# Tuning a minibinder against an anti-sigma factor antagonist

The target, an anti-sigma factor antagonist from Nocardiopsaceae: MFAPVSAENAREGNGRAKHRSGAGRGRPPVATVSPVELKISKKYRLDHVIVSVCGEIDLYTAPVLRGELADAVVSGGKTVVDLGEVEFCDSTGLGVLLAALKQARGNNGDLELAAPRPAVRRILQITGLDEVFTIHESVDTFVATATGVAT

The starting minibinder: EEEEEESSVDSRFDKLEKILQYFSELLNILLRKLYDGDVVFSDEEFDELEKEIDNAPKYDTSEFRKVLRRVRKYQREKEEEEEEEQ

The predicted pose of the binder on its target:
Amino acid sequence: MFAPVSAENAREGNGRAKHRSGAGRGRPPVATVSPVELKISKKYRLDHVIVSVCGEIDLYTAPVLRGELADAVVSGGKTVVDLGEVEFCDSTGLGVLLAALKQARGNNGDLELAAPRPAVRRILQITGLDEVFTIHESVDTFVATATGVAT
Amino acid sequence: EEEEEESSVDSRFDKLEKILQYFSELLNILLRKLYDGDVVFSDEEFDELEKEIDNAPKYDTSEFRKVLRRVRKYQREKEEEEEEEQ
């Protein structure tokens, strides 16, 4: 008597199973994991840290970024994440950035963003994260602001 | 103190964390379309998204409703650009 129940729920909500990438958030882990290379470099300065990120930020690459940002914000100064070479950032990546900001503030520091490409900038605007993050047009603008405060 | 912008930013921070946690799948559909530059939702699709939000009342959905408004605004702006180019 229980067999026919599942037919009614296929149309609820978004109803678009094809909009789901199945198991992976934009990457199919089943056939071949093609690790999208996320290149992260950090430059430590006296009063700030510059974290340069290149590639796509998604479920598969976010753990690397999470670790690097956690390390960058531990000192309690200002950190800037240079997004100039980031092609895409999904909700996992946004979560990593927001968690890193929370950690930075917990350490009496801050985390700011720089140079988002138009697509990523639009994502920040649509999500409202542009109201939470300070976003600079470039790393140079961030440096001018961070170093222009005092000495 | 609750009137300070810092207090307002903290509340918005928490609400955005909830969006990323609870609406991540729906958000990723929106984000992928924004990334591709092809933000086209019919009024029916927006209504379905609104119903999805209404069916999750145990969360503060105000920030996600703002996300939908911004998507609609962005779509309208894209449509206006196309009209002006003609």
């Amino acid at each position: 008597m229980f067999a026919p129940v599942s037919a009614e729920n296929a149309r609820e909500g978004n109803g678009r199973a094809k909009h789901r990438s199945g198991a992976g958030r934009g990457r199919p882990p089943v056939a071949t994991v093609s690790p999208v290379e996320l290149k992260i470099s950090k430059k430590y300065r006296l009063d700030h840290v510059i974290v340069s990120v290149c590639g796509e930020i998604d479920l598969y690459t976010a753990p690397v970024l999470r670790g690097e940002l956690a390390d960058a914000v531990v000192s309690g100064g200002k950190t800037v994440v240079d997004l100039g070479e980031v092609e895409f950032c999904d909700s996992t990546g946004l979560g990593v950035l927001l968690a890193a900001l929370k950690q930075a503030r917990g350490n009496n520091g801050d985390l700011e963003l720089a140079a988002p490409r138009p697509a990523v900038r639009r994502i920040l605007q649509i999500t409202g994260l542009d109201e939470v993050f300070t976003i600079h047009e470039s790393v140079d603008t961030f440096v001018a602001t961070a170093t222009g405060v005092a000495t | 103190e609750e009137e300070e912008e810092e207090s307002s930013v903290d509340s918005r921070f928490d609400k955005l964390e909830k969006i990323l946690q609870y609406f991540s799948e729906l958000l990723n559909i929106l984000l992928r379309k924004l990334y591709d530059g092809d933000v086209v939702f019919s009024d029916e699709e927006f209504d379905e998204l609104e119903k999805e939000i209404d069916n999750a009342p145990k969360y503060d959905t105000s920030e996600f409703r703002k996300v939908l408004r911004r998507v609609r605004k962005y779509q309208r702006e894209k449509e206006e650009e196309e009209e002006e180019e003609q």

The binder's first helix lies along a largely hydrophobic target surface that includes L94, L98, I123 and L129, bordered by the charged D90, K102 and E131. Its third helix meets target R122 and I126. The binder has 86 residues, so any higher number belongs to the target.

All structures and changes in binding here are computed, not measured. Each candidate is compared with the parent sequence, the best design up to that point.

## V9M/E17D

What verdict would you give V9M/E17D for binding the target?

Prediction: Neutral; binding is flat. On the first helix, M9 only grazes target R105 and E131, while the shorter D17 loses the salt bridge to K102. Neither substitution is kept.

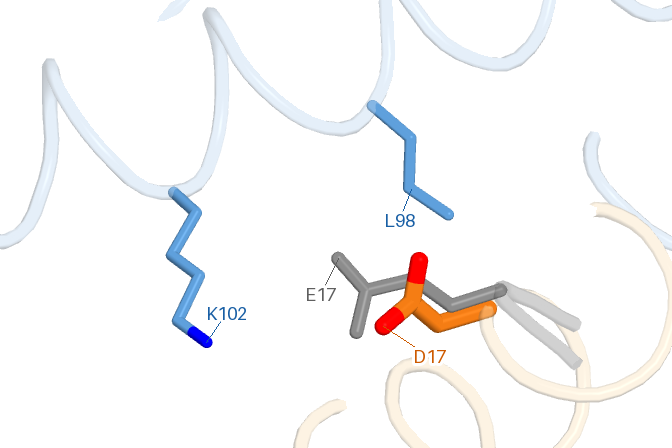
E17D near target L98 and K102, with the old side chain gray, the new one orange and target residues blue. These views use one predicted model apiece and draw its polar contacts as dashes; the discussion ignores those that don't recur across predictions.

## L16I/N28D

Does L16I/N28D enhance binding to the target?

Prediction: Yes, it enhances binding. L16 packs against target L129, whereas the differently branched isoleucine also reaches L98, T127 and G128. D28 retains asparagine's hydrogen bonds to S91, though it brings a like charge near D90. Broader packing is a plausible cause, but the substitutions are not separated. This candidate becomes the parent sequence.

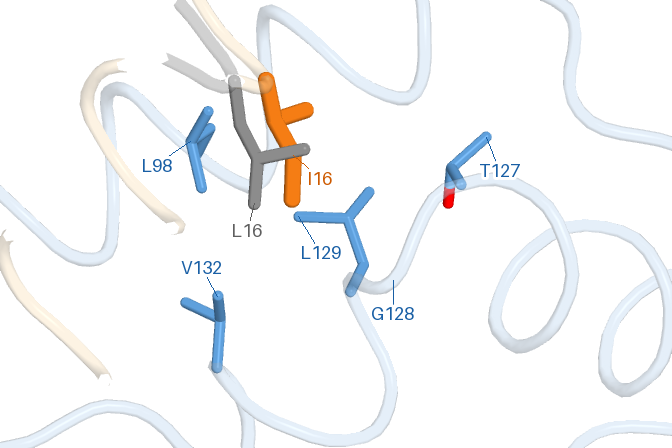
L16I with target L98, T127, G128 and L129.

## Y35K/E82K

Is Y35K/E82K worse at binding than the parent sequence?

Prediction: No, they're comparable. Binder Y35 rests against target E87 and F88. Lysine keeps the F88 contact and forms a salt bridge with target E56, perhaps offsetting the lost ring. Position 82 stays clear of the target, and the parent sequence stands.

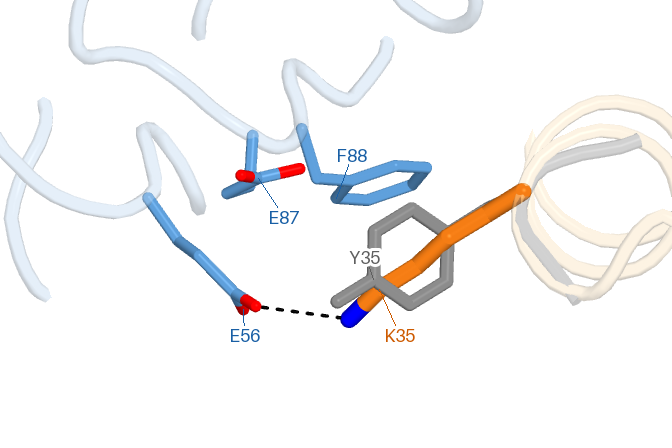
Y35K with target E56, E87 and F88.

## I16Q/D28N

How would you judge I16Q/D28N for binding?

Prediction: Unfavourable; binding goes down. Glutamine keeps only L129 of isoleucine's partners, while N28 still hydrogen-bonds to S91. A polar amide probably suits the hydrophobic patch at position 16 poorly, although the reversal at 28 may contribute. Both are dropped.

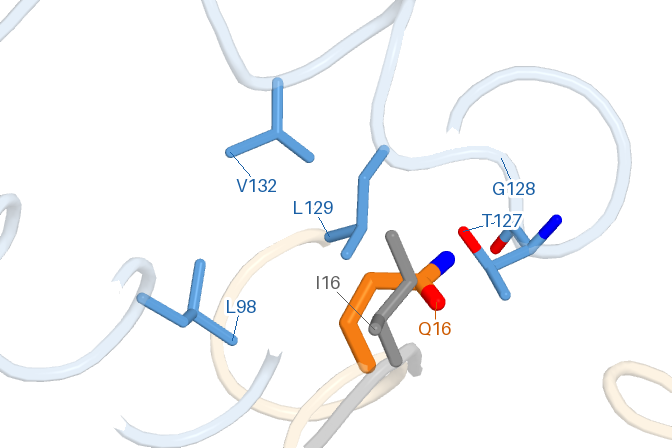
I16Q with target L98, T127, G128 and L129.

## S24F/L27Q

Does S24F/L27Q strengthen binding?

Prediction: No, it greatly reduces binding. In the parent sequence, S24 skims target S91 and L27 packs against T127. The candidate has no reliable modelled pose, so its contacts cannot be read. A bulky ring may crowd the interface, or glutamine may spoil nonpolar packing. The pair is discarded.

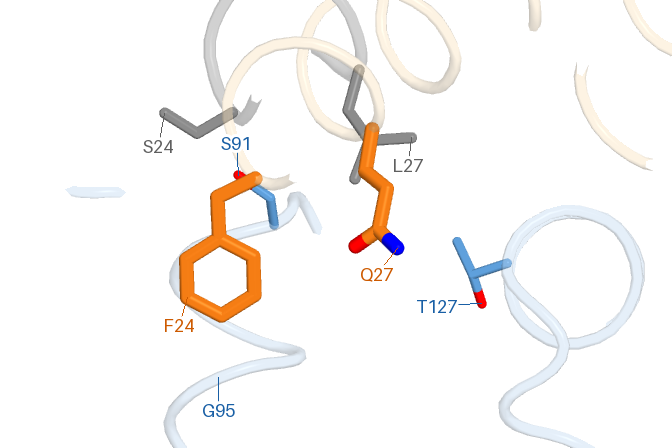
S24F and L27Q near target S91, G95 and T127.

## E2S/I19M

Does E2S/I19M bind less well than the parent sequence?

Prediction: No, it binds better. I19 has no lasting target contact, but the longer, flexible methionine reaches T127. Position 2 touches the target in neither form. The added packing may explain the gain, though removing a negative charge could also matter. Both substitutions carry forward.

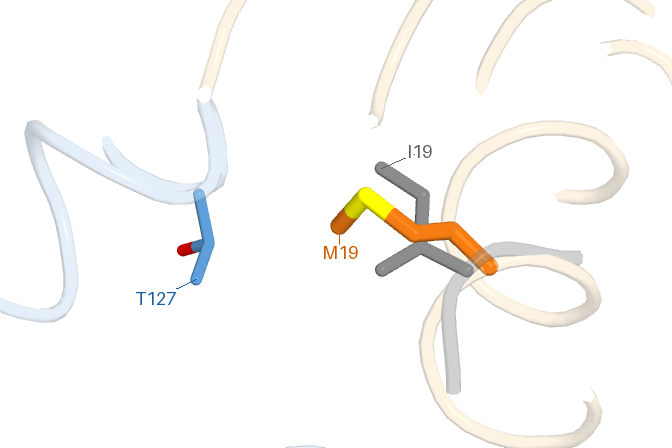
I19M beside target T127.

## R12A/L20F

What is your verdict on R12A/L20F?

Prediction: Neutral; binding holds level. Alanine gives up arginine's faint contact with target E131 and V132. F20 spreads beyond leucine's partner L94 to S91, L98, T127 and L129, but binder I16 and E17 lose L98. The ring may simply redistribute packing, and the parent sequence stays.

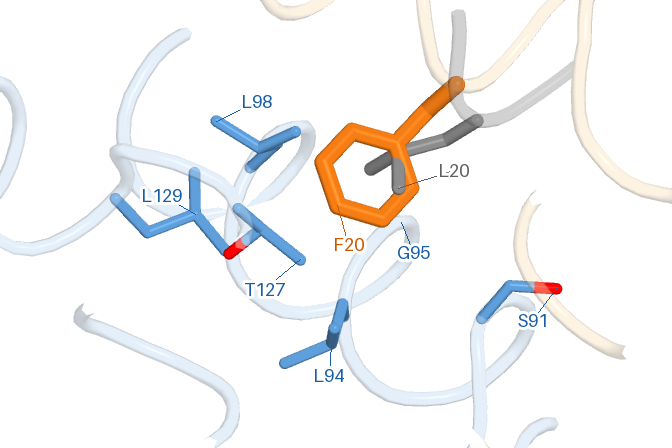
L20F with target S91, L94, L98, T127 and L129.

## E17D/R70I

Does E17D/R70I improve binding?

Prediction: No, binding is essentially unaltered. D17 lies against target L98 as glutamate does. On the third helix, I70 preserves packing on I126 but cannot replace arginine's hydrogen bond to its backbone, suggesting that this bond is dispensable. Neither is adopted.

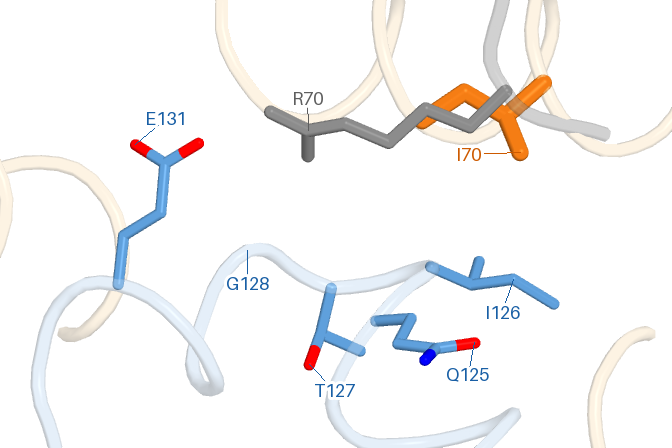
R70I with target Q125, I126 and T127.

## S24T/R70H

Is S24T/R70H a weaker binder than the parent sequence?

Prediction: No, the two are comparable. Histidine reproduces both arginine's packing on target I126 and its backbone hydrogen bond. Threonine, like serine, only brushes S91, and now T92 as well. The parent sequence is retained.

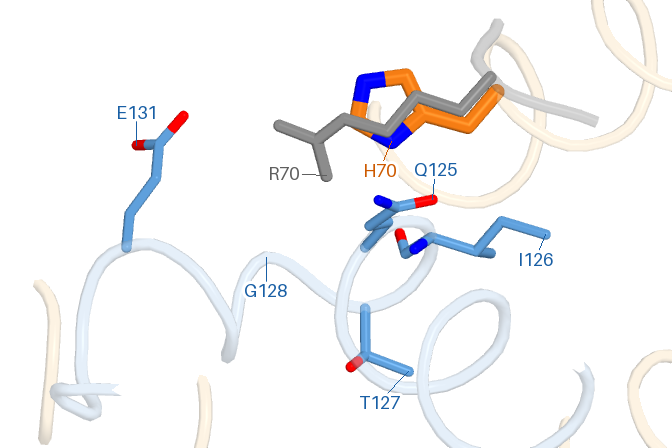
R70H with target Q125, I126 and T127.

## E1S/F13M

How would you rate E1S/F13M for binding?

Prediction: Favourable; binding goes up. F13 packs against target L98, L101, R105 and V132, and methionine exchanges R105 for K102. A flexible chain may fit this patch better than a rigid ring, but the contacts alone do not explain the gain. Position 1 loses a charge without touching the target and may share the credit. This is the new parent sequence.

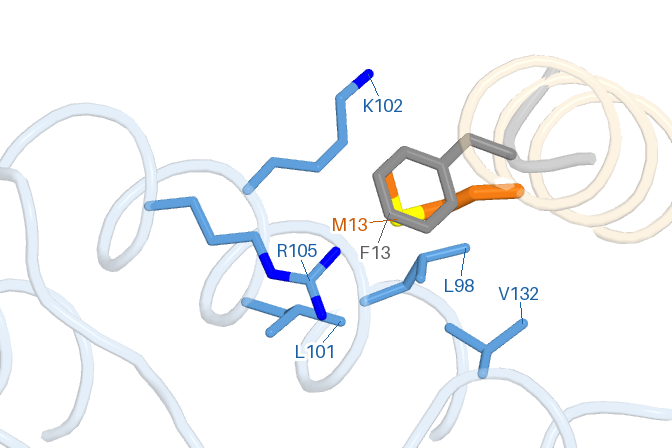
F13M with target L98, L101, K102, R105 and V132, the old binder laid onto the new pose.

## R12L/V67A

Does R12L/V67A enhance binding?

Prediction: No, binding stays about the same. Leucine trades arginine's salt bridge with target E131 for packing on V132. On the third helix, the smaller A67 still meets I126 as valine does. Neither substitution is carried forward.

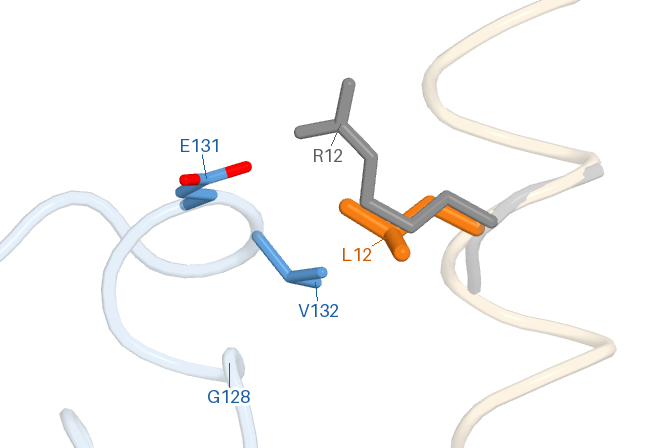
R12L with target G128, E131 and V132.

## S24T/E45R

Does S24T/E45R fall behind the parent sequence in binding?

Prediction: No, they're about even. Threonine again makes only glancing contact with target S91, as serine does. The charge reversal at 45 sits on the second helix, off the interface. The parent sequence remains.

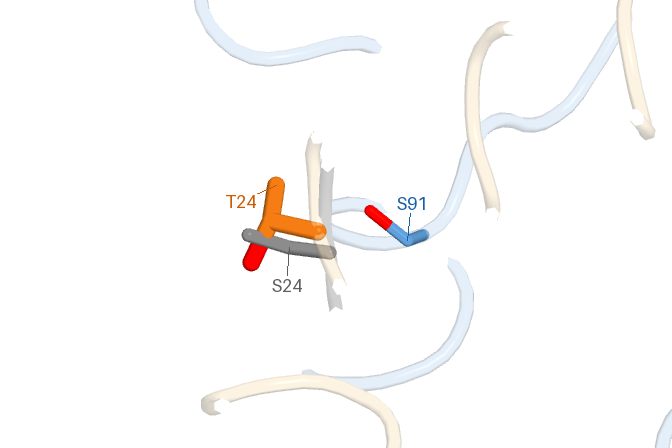
S24T beside target S91.

## M13L/L27D

What verdict would you give M13L/L27D?

Prediction: Strongly unfavourable; binding drops sharply. L13 keeps most of methionine's partners but loses target L101. D27 abandons leucine's packing on S91 and T127, and binder L20 and D28 also lose packing on S91. A short, charged side chain, costly to strip of water, is the likelier culprit, though L13 may contribute. Both are rejected.

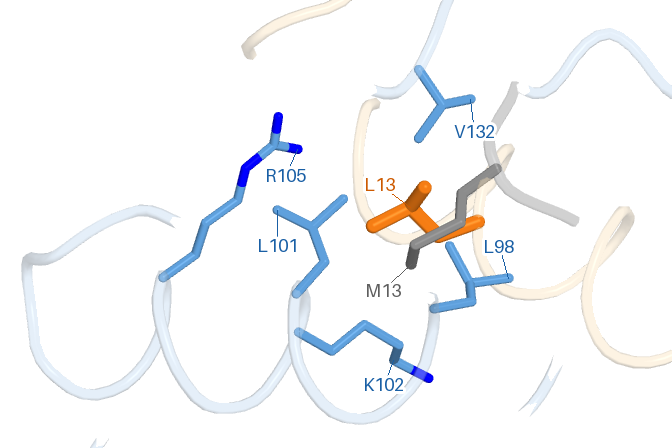
M13L with target L98, L101, K102 and V132.

## E17A/L31F

Does E17A/L31F increase binding?

Prediction: No, binding is about unchanged. Alanine forfeits the salt bridge to target K102. F31 keeps leucine's contacts with D90 and I123, leaves F88, and adds S91, L94, I126 and T127. Meanwhile, binder L27 and D28 lose packing, so gains and losses may cancel. The parent sequence stands.

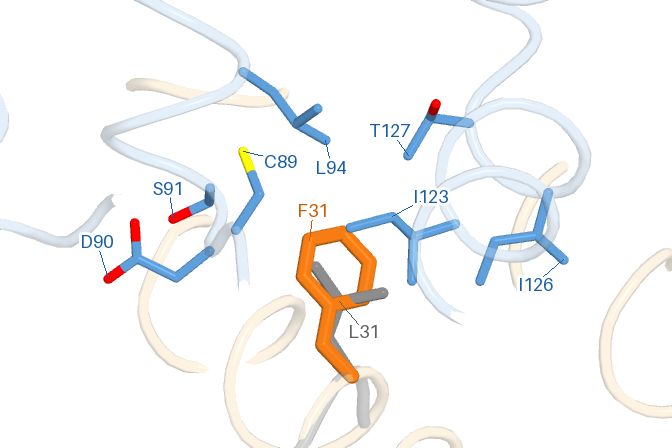
L31F with target D90, S91, L94, I123, I126 and T127.

## R12V/L34M

Is R12V/L34M worse at binding than the parent sequence?

Prediction: No, they're similar. Valine loses the salt bridge to target E131 and just skims V132. Methionine packs against R122 and I126, where leucine only grazes I126. The exchange brings no net benefit and is not kept.

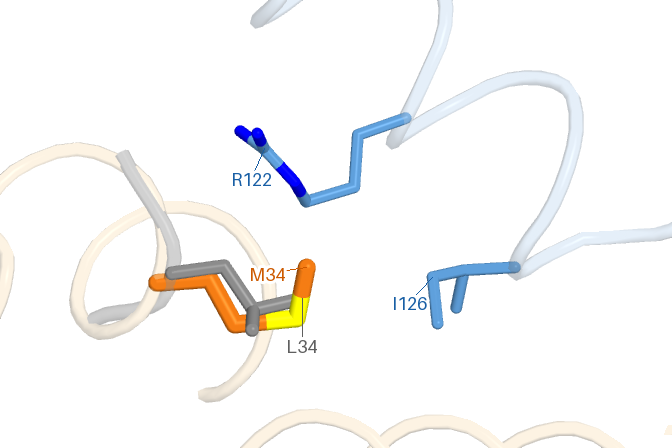
L34M with target R122 and I126.

## L20N/E48R

How would you judge L20N/E48R?

Prediction: Neutral; binding is flat. Asparagine loses leucine's packing on target L94 but stays against S91 and hydrogen-bonds to its backbone, which may compensate. Position 48, on the second helix, makes no lasting contact either way. The parent sequence is unchanged.

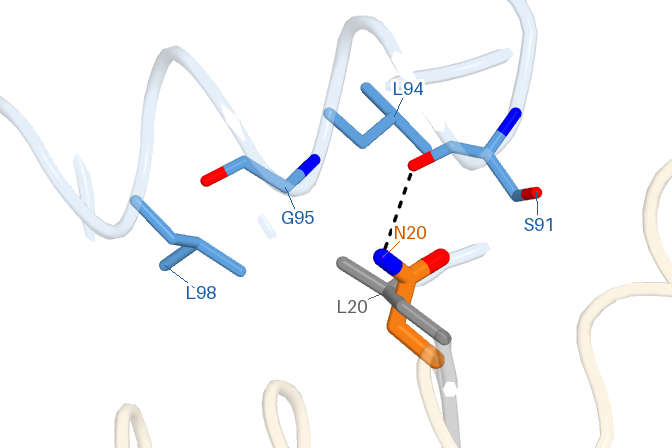
L20N with target S91, L94, G95 and L98.

## S24A/K33R

Does S24A/K33R enhance binding?

Prediction: No, binding is much the same. Alanine brushes target S91 just as serine does, suggesting that the hydroxyl adds little. Neither lysine nor arginine at 33 engages the target, and neither substitution is kept.

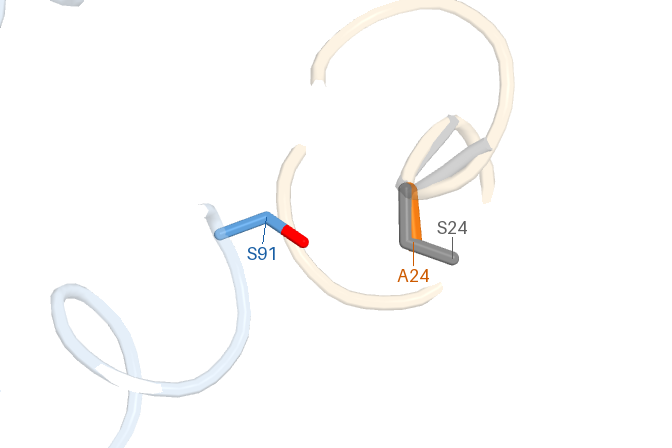
S24A beside target S91.

## What the target wants

The best design carries E1S/E2S/F13M/L16I/I19M/N28D. It is predicted to bind far better than the starting design, with a confidently modelled interface.

Its sequence: SSEEEESSVDSRMDKIEKMLQYFSELLDILLRKLYDGDVVFSDEEFDELEKEIDNAPKYDTSEFRKVLRRVRKYQREKEEEEEEEQ

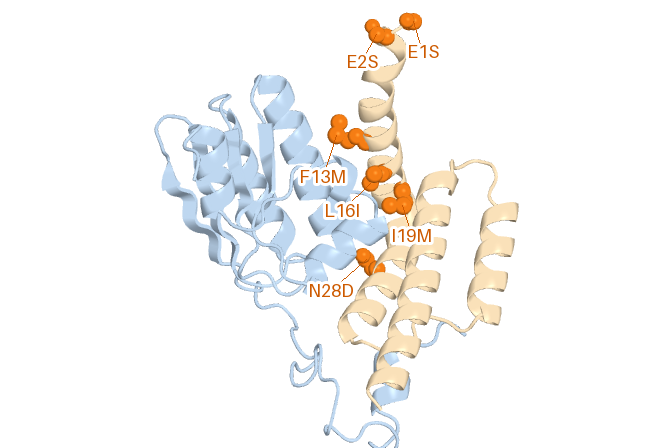
The final complex, with the target pale blue, the binder pale orange and side chains that differ from the start as orange spheres.

The predictions favour a hydrophobic face along the binder's first helix: methionine at 13 against target L98, L101 and V132, isoleucine at 16 against G128 and L129, methionine at 19 against T127, and leucine at 27 against S91 and T127. Position 28 hydrogen-bonds to S91 as either asparagine or aspartate, with aspartate in the best design. L31 and Y35 continue the interface over F88, while the third helix covers I126 and R122. Because substitutions come in pairs, these individual preferences are inferences.

Positions 20, 31, 35, 67 and 70 tolerate alternatives without predicted gain, and the salt bridges from 12 and 17 appear dispensable. The predictions favour keeping position 24 small and avoiding glutamine at 16. Above all, they favour keeping 27 hydrophobic, since both candidates with a polar or charged residue there fare far worse.